# Nanobody substitutions against MoaE

The target was the molybdenum cofactor biosynthesis protein MoaE.

Target sequence: MLVRIQEEPIDYNDLIEKMRNESVGAIVSFLGTVRNTSADIRVSGLEYSSYSEMALRMMGEIAGEAVKRFGITDYAIVHRIGRLGLKEDSVAVCVASPHRREGFRACEFIIDSIKEKVPIWKKDIAENGEEKWRN

Starting nanobody, numbered sequentially along the chain: EVQLVESGGGVVQPGGSLRLSCVASRIIDSLDFAAWYRQTPGNQRDWLATINPRGSTFYADSVKGRFTVSRDNAKNTVYLQMNSLRPEDTALYYCRDLKYGYWGQGTLVTVSS

Predicted starting complex, target first:
């Protein structure tokens, strides 16, 4: 079970491989990737910042709630901070469960809760170099 | 200049209640994530509660069930309702904007019989 904030690229395959075991029938994941548009403007990248101690605690509580509600057996949540270019992974949410239904429900619950509650901020870097913070 | 101004501190009996306010004096953007902390002499500031722009709240275990954080975005104000106060709640209480890291000056709460 893992919750992390890091500047380094996410090793997505490693996260998946560490969740495999005989009791796991589904591994469900979400990758947030950097697109070339944000709020209808063209961007060359994004910058993420966070209040990291609190963000880690909140993500841990969200994951714990997912375990209670959906009965998943393992999770990994990794969010990047700093400047990211196009196509880079900003966040990975991975869940392991006996069956697919709880896996899908838990993964969606985790990412939706992160975006609603957790103090992670996104700054758009426009193609013209203009920078604007977004929630 | 952005300033956070806490108010509402005072002296109260054990079991009593107080409501603290935190007002941002200048707004370029709306007050974002706001948090309450407290500090006793010689110690670090302890986090108590956080509220996000949408009203979602998060509490330290030590105050869960007794303290409630809320906000009025029209007034750019965050509140801390403190109930069932205990002598150990005596401290200087601070408001903080988490996005930019601004601190207020603090408001003193004294709980004594």
């Amino acid at each position: 079970m893992l919750v992390r904030i890091q500047e380094e690229p996410i090793d997505y395959n490693d996260l998946i491989e560490k969740m495999r075991n005989e009791s796991v029938g589904a591994i469900v994941s979400f990758l947030g990737t950097v697109r070339n548009t944000s709020a209808d403007i063209r961007v060359s990248g994004l910058e993420y910042s966070s209040y990291s101690e609190m963000a880690l605690r909140m993500m841990g509580e969200i994951a714990g709630e997912a375990v209670k509600r959906f009965g998943i057996t393992d999770y990994a949540i990794v969010h990047r901070i700093g400047r990211l270019g196009l196509k880079e992974d900003s966040v990975a949410v991975c869940v392991a469960s006996p069956h697919r239904r709880e896996g899908f429900r838990a993964c969606e619950f985790i990412i939706d809760s992160i975006k609603e509650k957790v103090p992670i901020w996104k700054k758009d870097i426009a193609e013209n170099g203009e920078e604007k913070w977004r929630n | 200049e952005v300033q956070l101004v806490e108010s509402g501190g005072g002296v109260v009996q054990p079991g009593g209640s107080l409501r603290l306010s935190c007002v941002a004096s200048r707004i370029i953007d709306s007050l974002d994530f706001a948090a309450w902390y407290r500090q006793t002499p010689g110690n670090q500031r302890d986090w108590l509660a956080t509220i996000n722009p949408r009203g979602s709240t998060f509490y330290a275990d030590s105050v869960k069930g007794r303290f409630t954080v809320s906000r009025d975005n029209a007034k750019n104000t965050v509140y801390l309702q403190m109930n069932s106060l205990r002598p150990e709640d005596t401290a200087l209480y601070y408001c903080r904007d988490l996005k930019y890291g601004y601190w207020g000056q603090g408001t003193l709460v004294t709980v004594s019989s």

All structures and binding outcomes described here were predicted by computation, and none was measured.

## T50L+K99M

The first candidate changed two binder residues. T50, in CDR2, lay against the target's helical M54, and K99, in CDR3, rested on its W121 and W133. T50L+K99M was expected to improve binding, and it became the parent sequence.

L50 reached target M58 as well as M54, M99 kept both tryptophans, and binder R54 gained a hydrogen bond to target N135. Both substitutions brought nonpolar side chains to nonpolar surfaces, a plausible benefit, though neither could be credited alone.

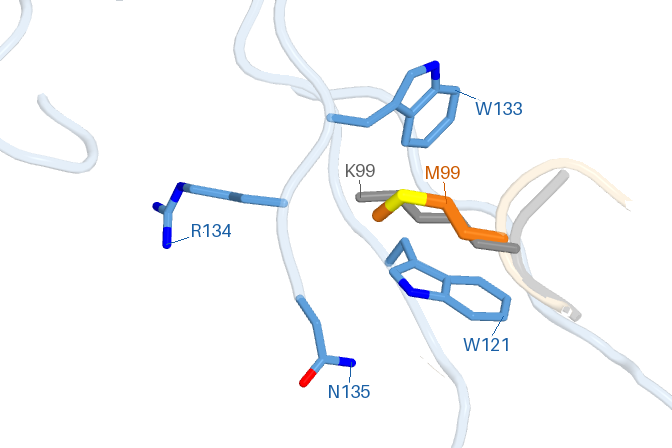
K99M beside target W121, W133, R134 and N135, with the old side chain gray, the new one orange and the target's residues blue. In every panel, a dashed line is a polar contact in that particular model; some don't hold up in repeat predictions, and the text doesn't count them.

## S56Y

Binder S56, in CDR2, only grazed target K117. With tyrosine there, the predicted affinity was higher than that of the parent sequence, and S56Y was carried forward.

Y56 lay against both M58 and K117 of the target. Its ring probably filled space that serine left empty, offering a broad face to the methionine and to the hydrocarbon stem of the lysine.

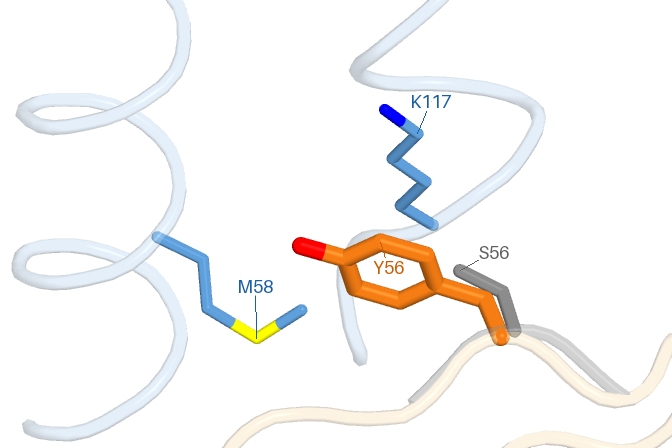
S56Y with target M58 and K117.

## M99N

In the updated parent sequence, binder M99 contacted target W121, W133 and R134. The computed call for M99N was that binding went down, so methionine stayed.

N99 retained only W121. A new hydrogen bond from binder N52 to the backbone of target K117 apparently did not compensate. A short, polar amide seemed a poor way to cover the tryptophan rings.

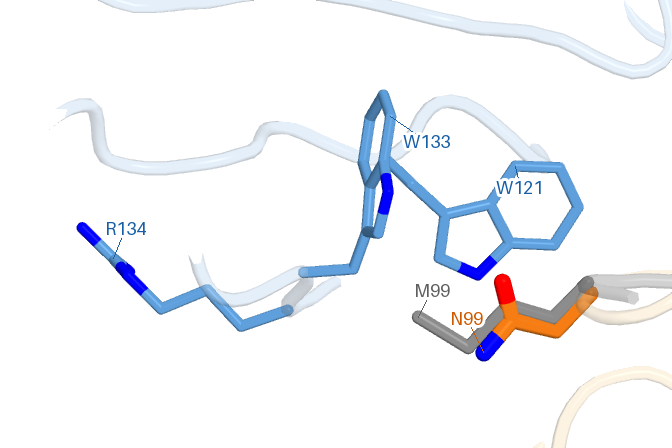
M99N with target W121, W133 and R134.

## Y56L

This candidate put leucine in place of binder Y56, which spanned target M58 and K117. In the model, the variant bound much less well, and it was dropped.

L56 touched target E116 and K117 but no longer M58, and binder M99 lost target R134. Hydrophobicity alone was evidently insufficient, perhaps because leucine lacks the ring's reach and flat shape.

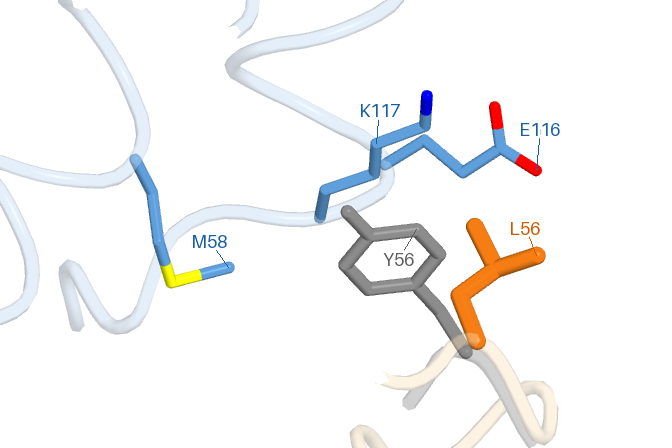
Y56L with target M58, E116 and K117.

## Y56R

Arginine was next to replace the binder tyrosine lying on target M58 and K117. Our calculations indicated that Y56R strongly disfavored complex formation, so Y56 remained.

The variant could not be placed reliably on the target, leaving no contacts to interpret. Arginine has ample length, but a positive charge near K117 and the nonpolar M58 may have been unwelcome.

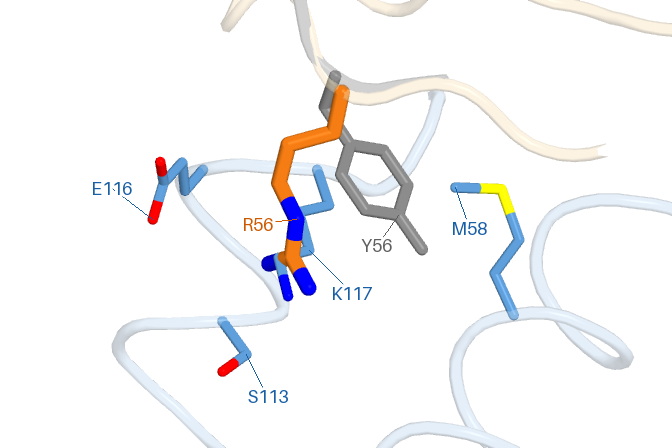
Y56R laid onto the earlier design's pose, with target M58, S113, E116 and K117.

## F33V

Binder F33, in CDR1, covered target K117, the loop residues V118 and P119, and W121 on a strand. F33V was expected to weaken binding and was not kept.

V33 held only W121, and binder M99 again lost target R134. Valine preserved the nonpolar character but was probably too small to span this stretch of the target.

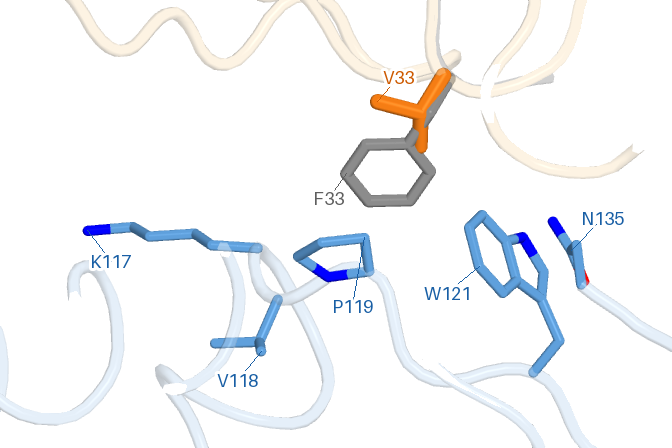
F33V with target K117, V118, P119, W121 and N135.

## L50K

Binder L50 sat against target M54 and M58. With lysine in its place, affinity appeared far lower in the prediction, and the parent sequence kept its leucine.

No dependable binding arrangement emerged. The likely difficulty was burying a charged amine against methionines, which offer little to replace the water it would shed.

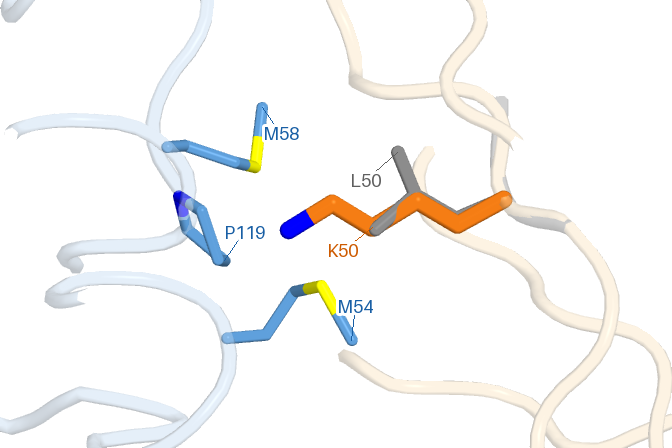
L50K laid onto the earlier design's pose, with target M54, M58 and P119.

## M99S

This candidate shortened binder M99, the neighbor of target W121, W133 and R134, to serine. Predicted binding was down, and the substitution was set aside.

Like asparagine, serine reached only W121, and binder D32 also lost its packing against that tryptophan. Together these variants suggested that position 99 needed enough nonpolar bulk to extend to W133.

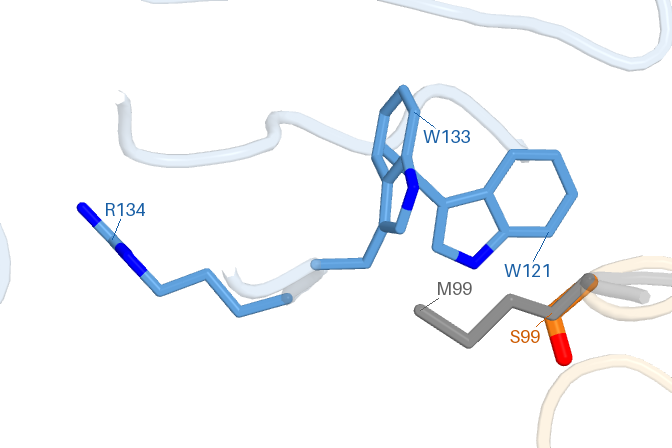
M99S with target W121, W133 and R134.

## N52Q

Binder N52, in CDR2, formed a hydrogen bond to the backbone of target E116. With N52Q in place, the nanobody was predicted to bind far worse, so asparagine was retained.

The modelled complex was too uncertain to read. Glutamine carries the same amide one methylene farther out, and since a backbone partner has little freedom to adjust, that extra length may have spoiled the fit.

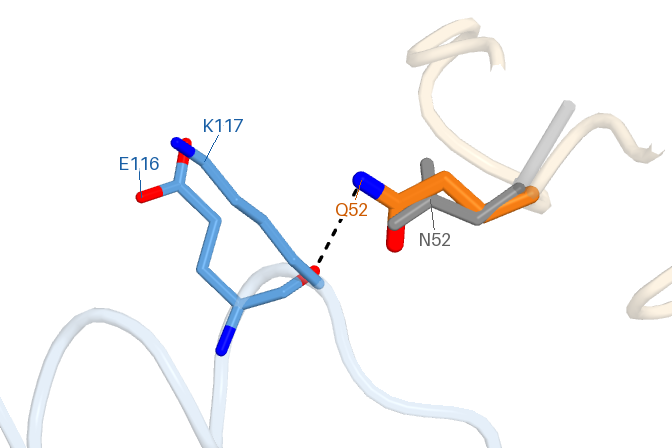
N52Q with target E116 and K117.

## Y56E

Here glutamate replaced binder Y56, the ring against target M58 and K117. The calculations indicated that Y56E heavily disfavored the complex, and it was discarded.

Again there was no trustworthy placement. Glutamate might in principle have paired with K117, but it would also have been near target E116 and offered little to M58. With both charges faring badly, the site seemed to depend on packing.

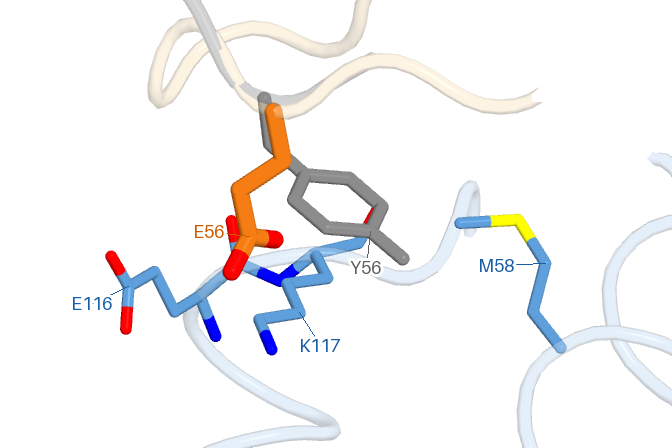
Y56E laid onto the earlier design's pose, with target M58, E116 and K117.

## L98M

Binder L98, in CDR3, contacted target Y51 and W121 in the parent sequence. L98M was expected to reduce binding, and leucine stayed.

M98 touched the same aromatic residues, so the contacts did not explain the loss. Possibly the branched leucine fitted more snugly, or the flexible methionine cost more to immobilize.

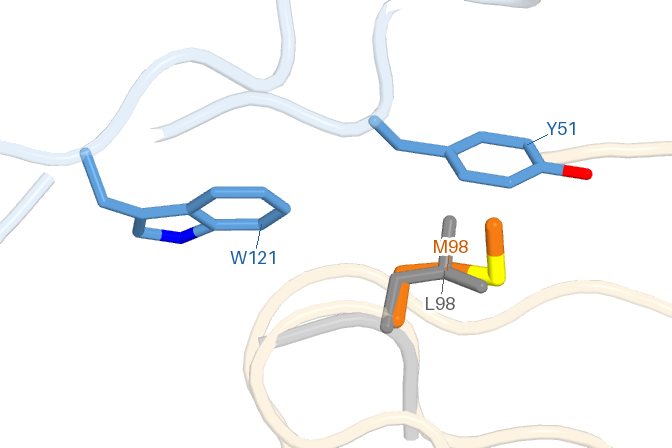
L98M with target Y51 and W121.

## R96K

Binder R96, in CDR3, had hydrogen-bonded to the target's loop residue Y51 in the starting design but by now only brushed it. The R96K variant's computed affinity exceeded that of the parent sequence, and it became the new parent.

K96 was likewise in marginal contact with Y51, leaving the gain unexplained by contacts. Lysine kept the charge with a smaller end group, which may have been easier to accommodate.

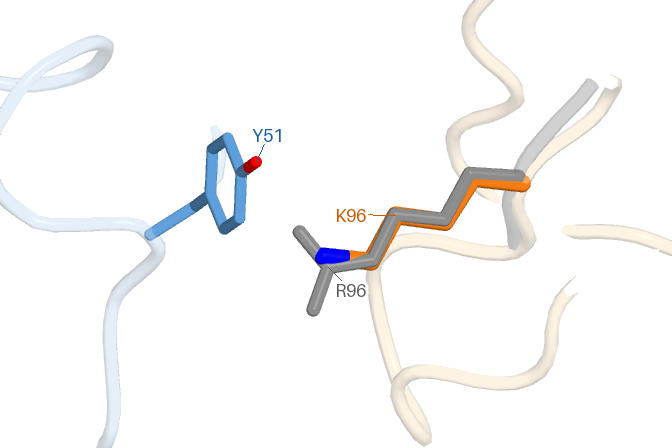
R96K with target Y51.

## M99L

Leucine was then tried for binder M99, which still lay against target W121, W133 and R134. The prediction for M99L was that binding went up, and it was carried forward.

L99 kept the tryptophans and gave up R134, so the gain did not come from touching more residues. A less flexible hydrophobic side chain may simply have suited the rings better. In this updated model, binder K96 also formed a hydrogen bond to target Y51.

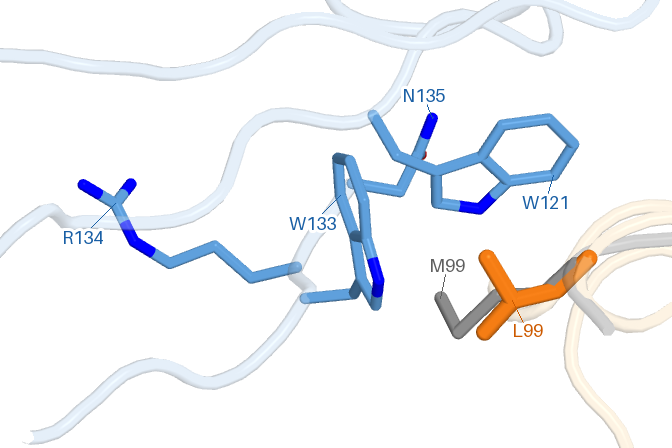
M99L with target W121, W133, R134 and N135.

## F58Y

Binder F58, in CDR2, lay along the target helix bearing M54, R57, M58 and E61. With F58Y, the nanobody was predicted to bind about equally well, and the parent sequence was left unchanged.

Y58 preserved those contacts and added a hydrogen bond to E61. That bond may only have repaid the cost of taking the hydroxyl and carboxylate away from water, while the ring did most of the work.

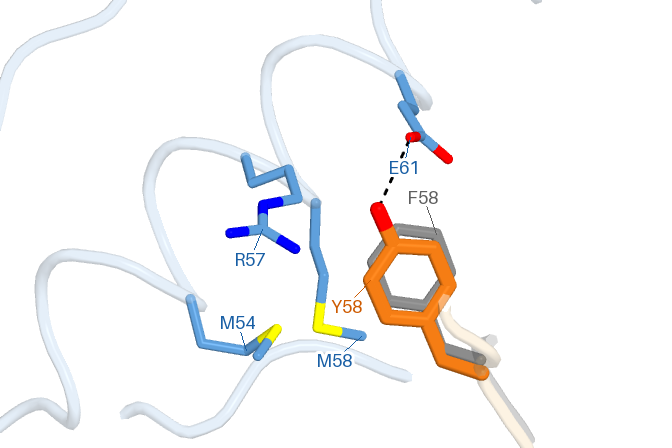
F58Y with target M54, R57, M58 and E61.

## N52P+Y56F

This candidate altered both binder N52, bonded to the backbone of target E116, and binder Y56, lying on target M58 and K117. Our calculations indicated that the pair strongly disfavored complex formation, and neither substitution was adopted.

The nanobody's position on the target was left uncertain. Proline cannot donate a hydrogen bond and could have distorted CDR2, while phenylalanine keeps the ring but loses the hydroxyl. Neither was tried alone, so their effects could not be separated.

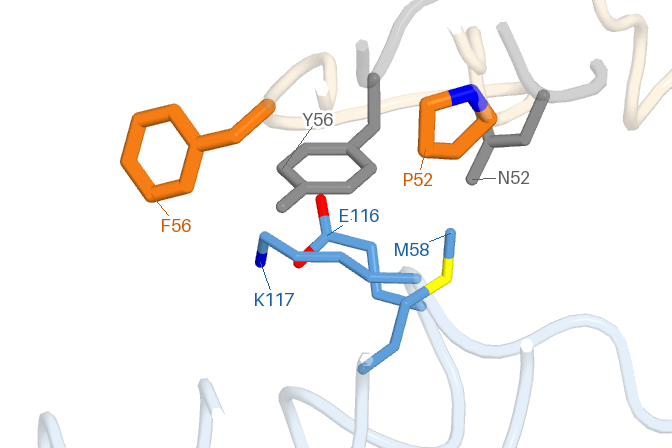
N52P+Y56F with target M58, E116 and K117.

## L50F+L98F

Two binder leucines became phenylalanines: L50, against target M54 and M58, and L98, against target Y51 and W121. L50F+L98F was expected to weaken binding greatly, so both leucines stayed.

Each ring kept its predecessor's partners, and F50 added target P119. Elsewhere, however, binder D32, F33 and R54 lost their packing against target W121, K117 and E116, respectively. One or both rings may have been too bulky, holding neighboring residues off the surface.

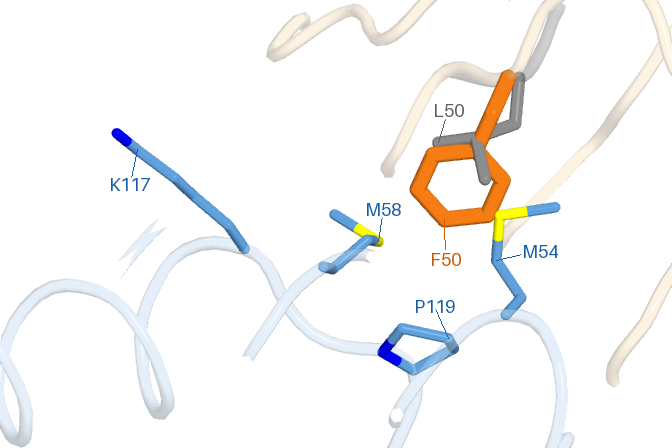
L50F with target M54, M58, K117 and P119.

## F33T

Binder F33 by this stage contacted target N135 as well as K117, V118, P119 and W121. With threonine there, predicted affinity fell far below that of the parent sequence, and phenylalanine was kept.

T33 made only glancing contact with W121 and N135, and binder K96 lost its hydrogen bond to target Y51. As with valine, the side chain was probably too small, and its hydroxyl may have suited this largely nonpolar patch even less.

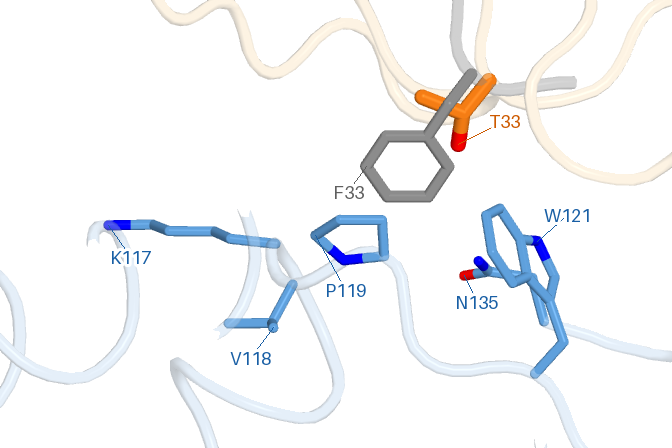
F33T with target K117, V118, P119, W121 and N135.

## Y56S

This candidate returned binder Y56, still against target M58 and K117, to the original serine. The computed call was a large drop in binding, so tyrosine remained.

S56 lost M58 and scarcely reached K117. Binder R54 gained a salt bridge to target E116, but this apparently could not make up for the ring. The reversion suggested that Y56 still mattered after the changes in CDR3.

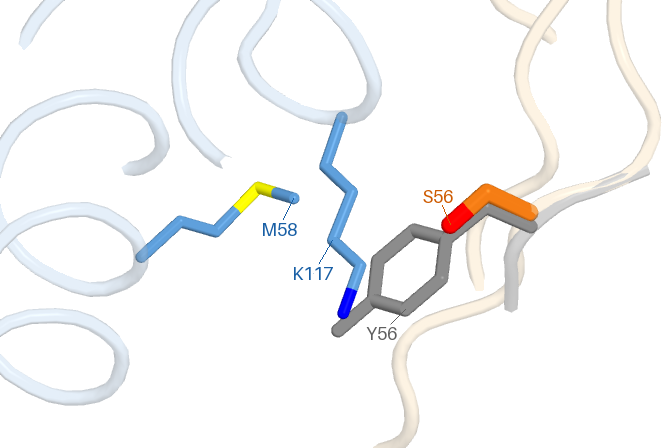
Y56S with target M58 and K117.

## The final design and what MoaE asks of a binder

The best design carried T50L+S56Y+R96K+K99L relative to the start. It was predicted to bind far better than the starting nanobody, and its interface was modelled with confidence.

Final sequence: EVQLVESGGGVVQPGGSLRLSCVASRIIDSLDFAAWYRQTPGNQRDWLALINPRGYTFYADSVKGRFTVSRDNAKNTVYLQMNSLRPEDTALYYCKDLLYGYWGQGTLVTVSS

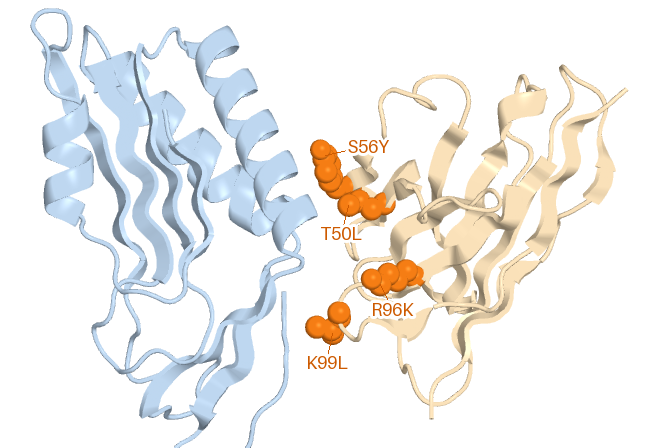
The whole final complex, with the target pale blue, the binder pale orange and the side chains that differ from the start as orange spheres.

The predictions favored close nonpolar coverage of the target helix around M54 and M58. That meant leucine at binder position 50, tyrosine at 56 bridging M58 and K117, and either phenylalanine or tyrosine at 58. Around target W121, they favored the large ring of binder F33, which extended back to K117, and leucines at 98 and 99, reaching target Y51 and W133 respectively.

Among the polar positions, the models preferred asparagine to glutamine at binder 52, facing the backbone of target E116, and lysine to arginine at 96, beside target Y51. Binder D32, Y37, W47 and R54 also contributed contacts but were never varied, so their requirements remained unknown.

The predictions argued against charge at binder 50 or 56, leucine or serine at 56, smaller side chains at 33, short polar ones at 99 and methionine at 98. They also disfavored the combinations N52P+Y56F and L50F+L98F. Overall, they favored hydrophobic and aromatic side chains sized to their sites, and an added hydrogen bond or salt bridge did not offset lost packing.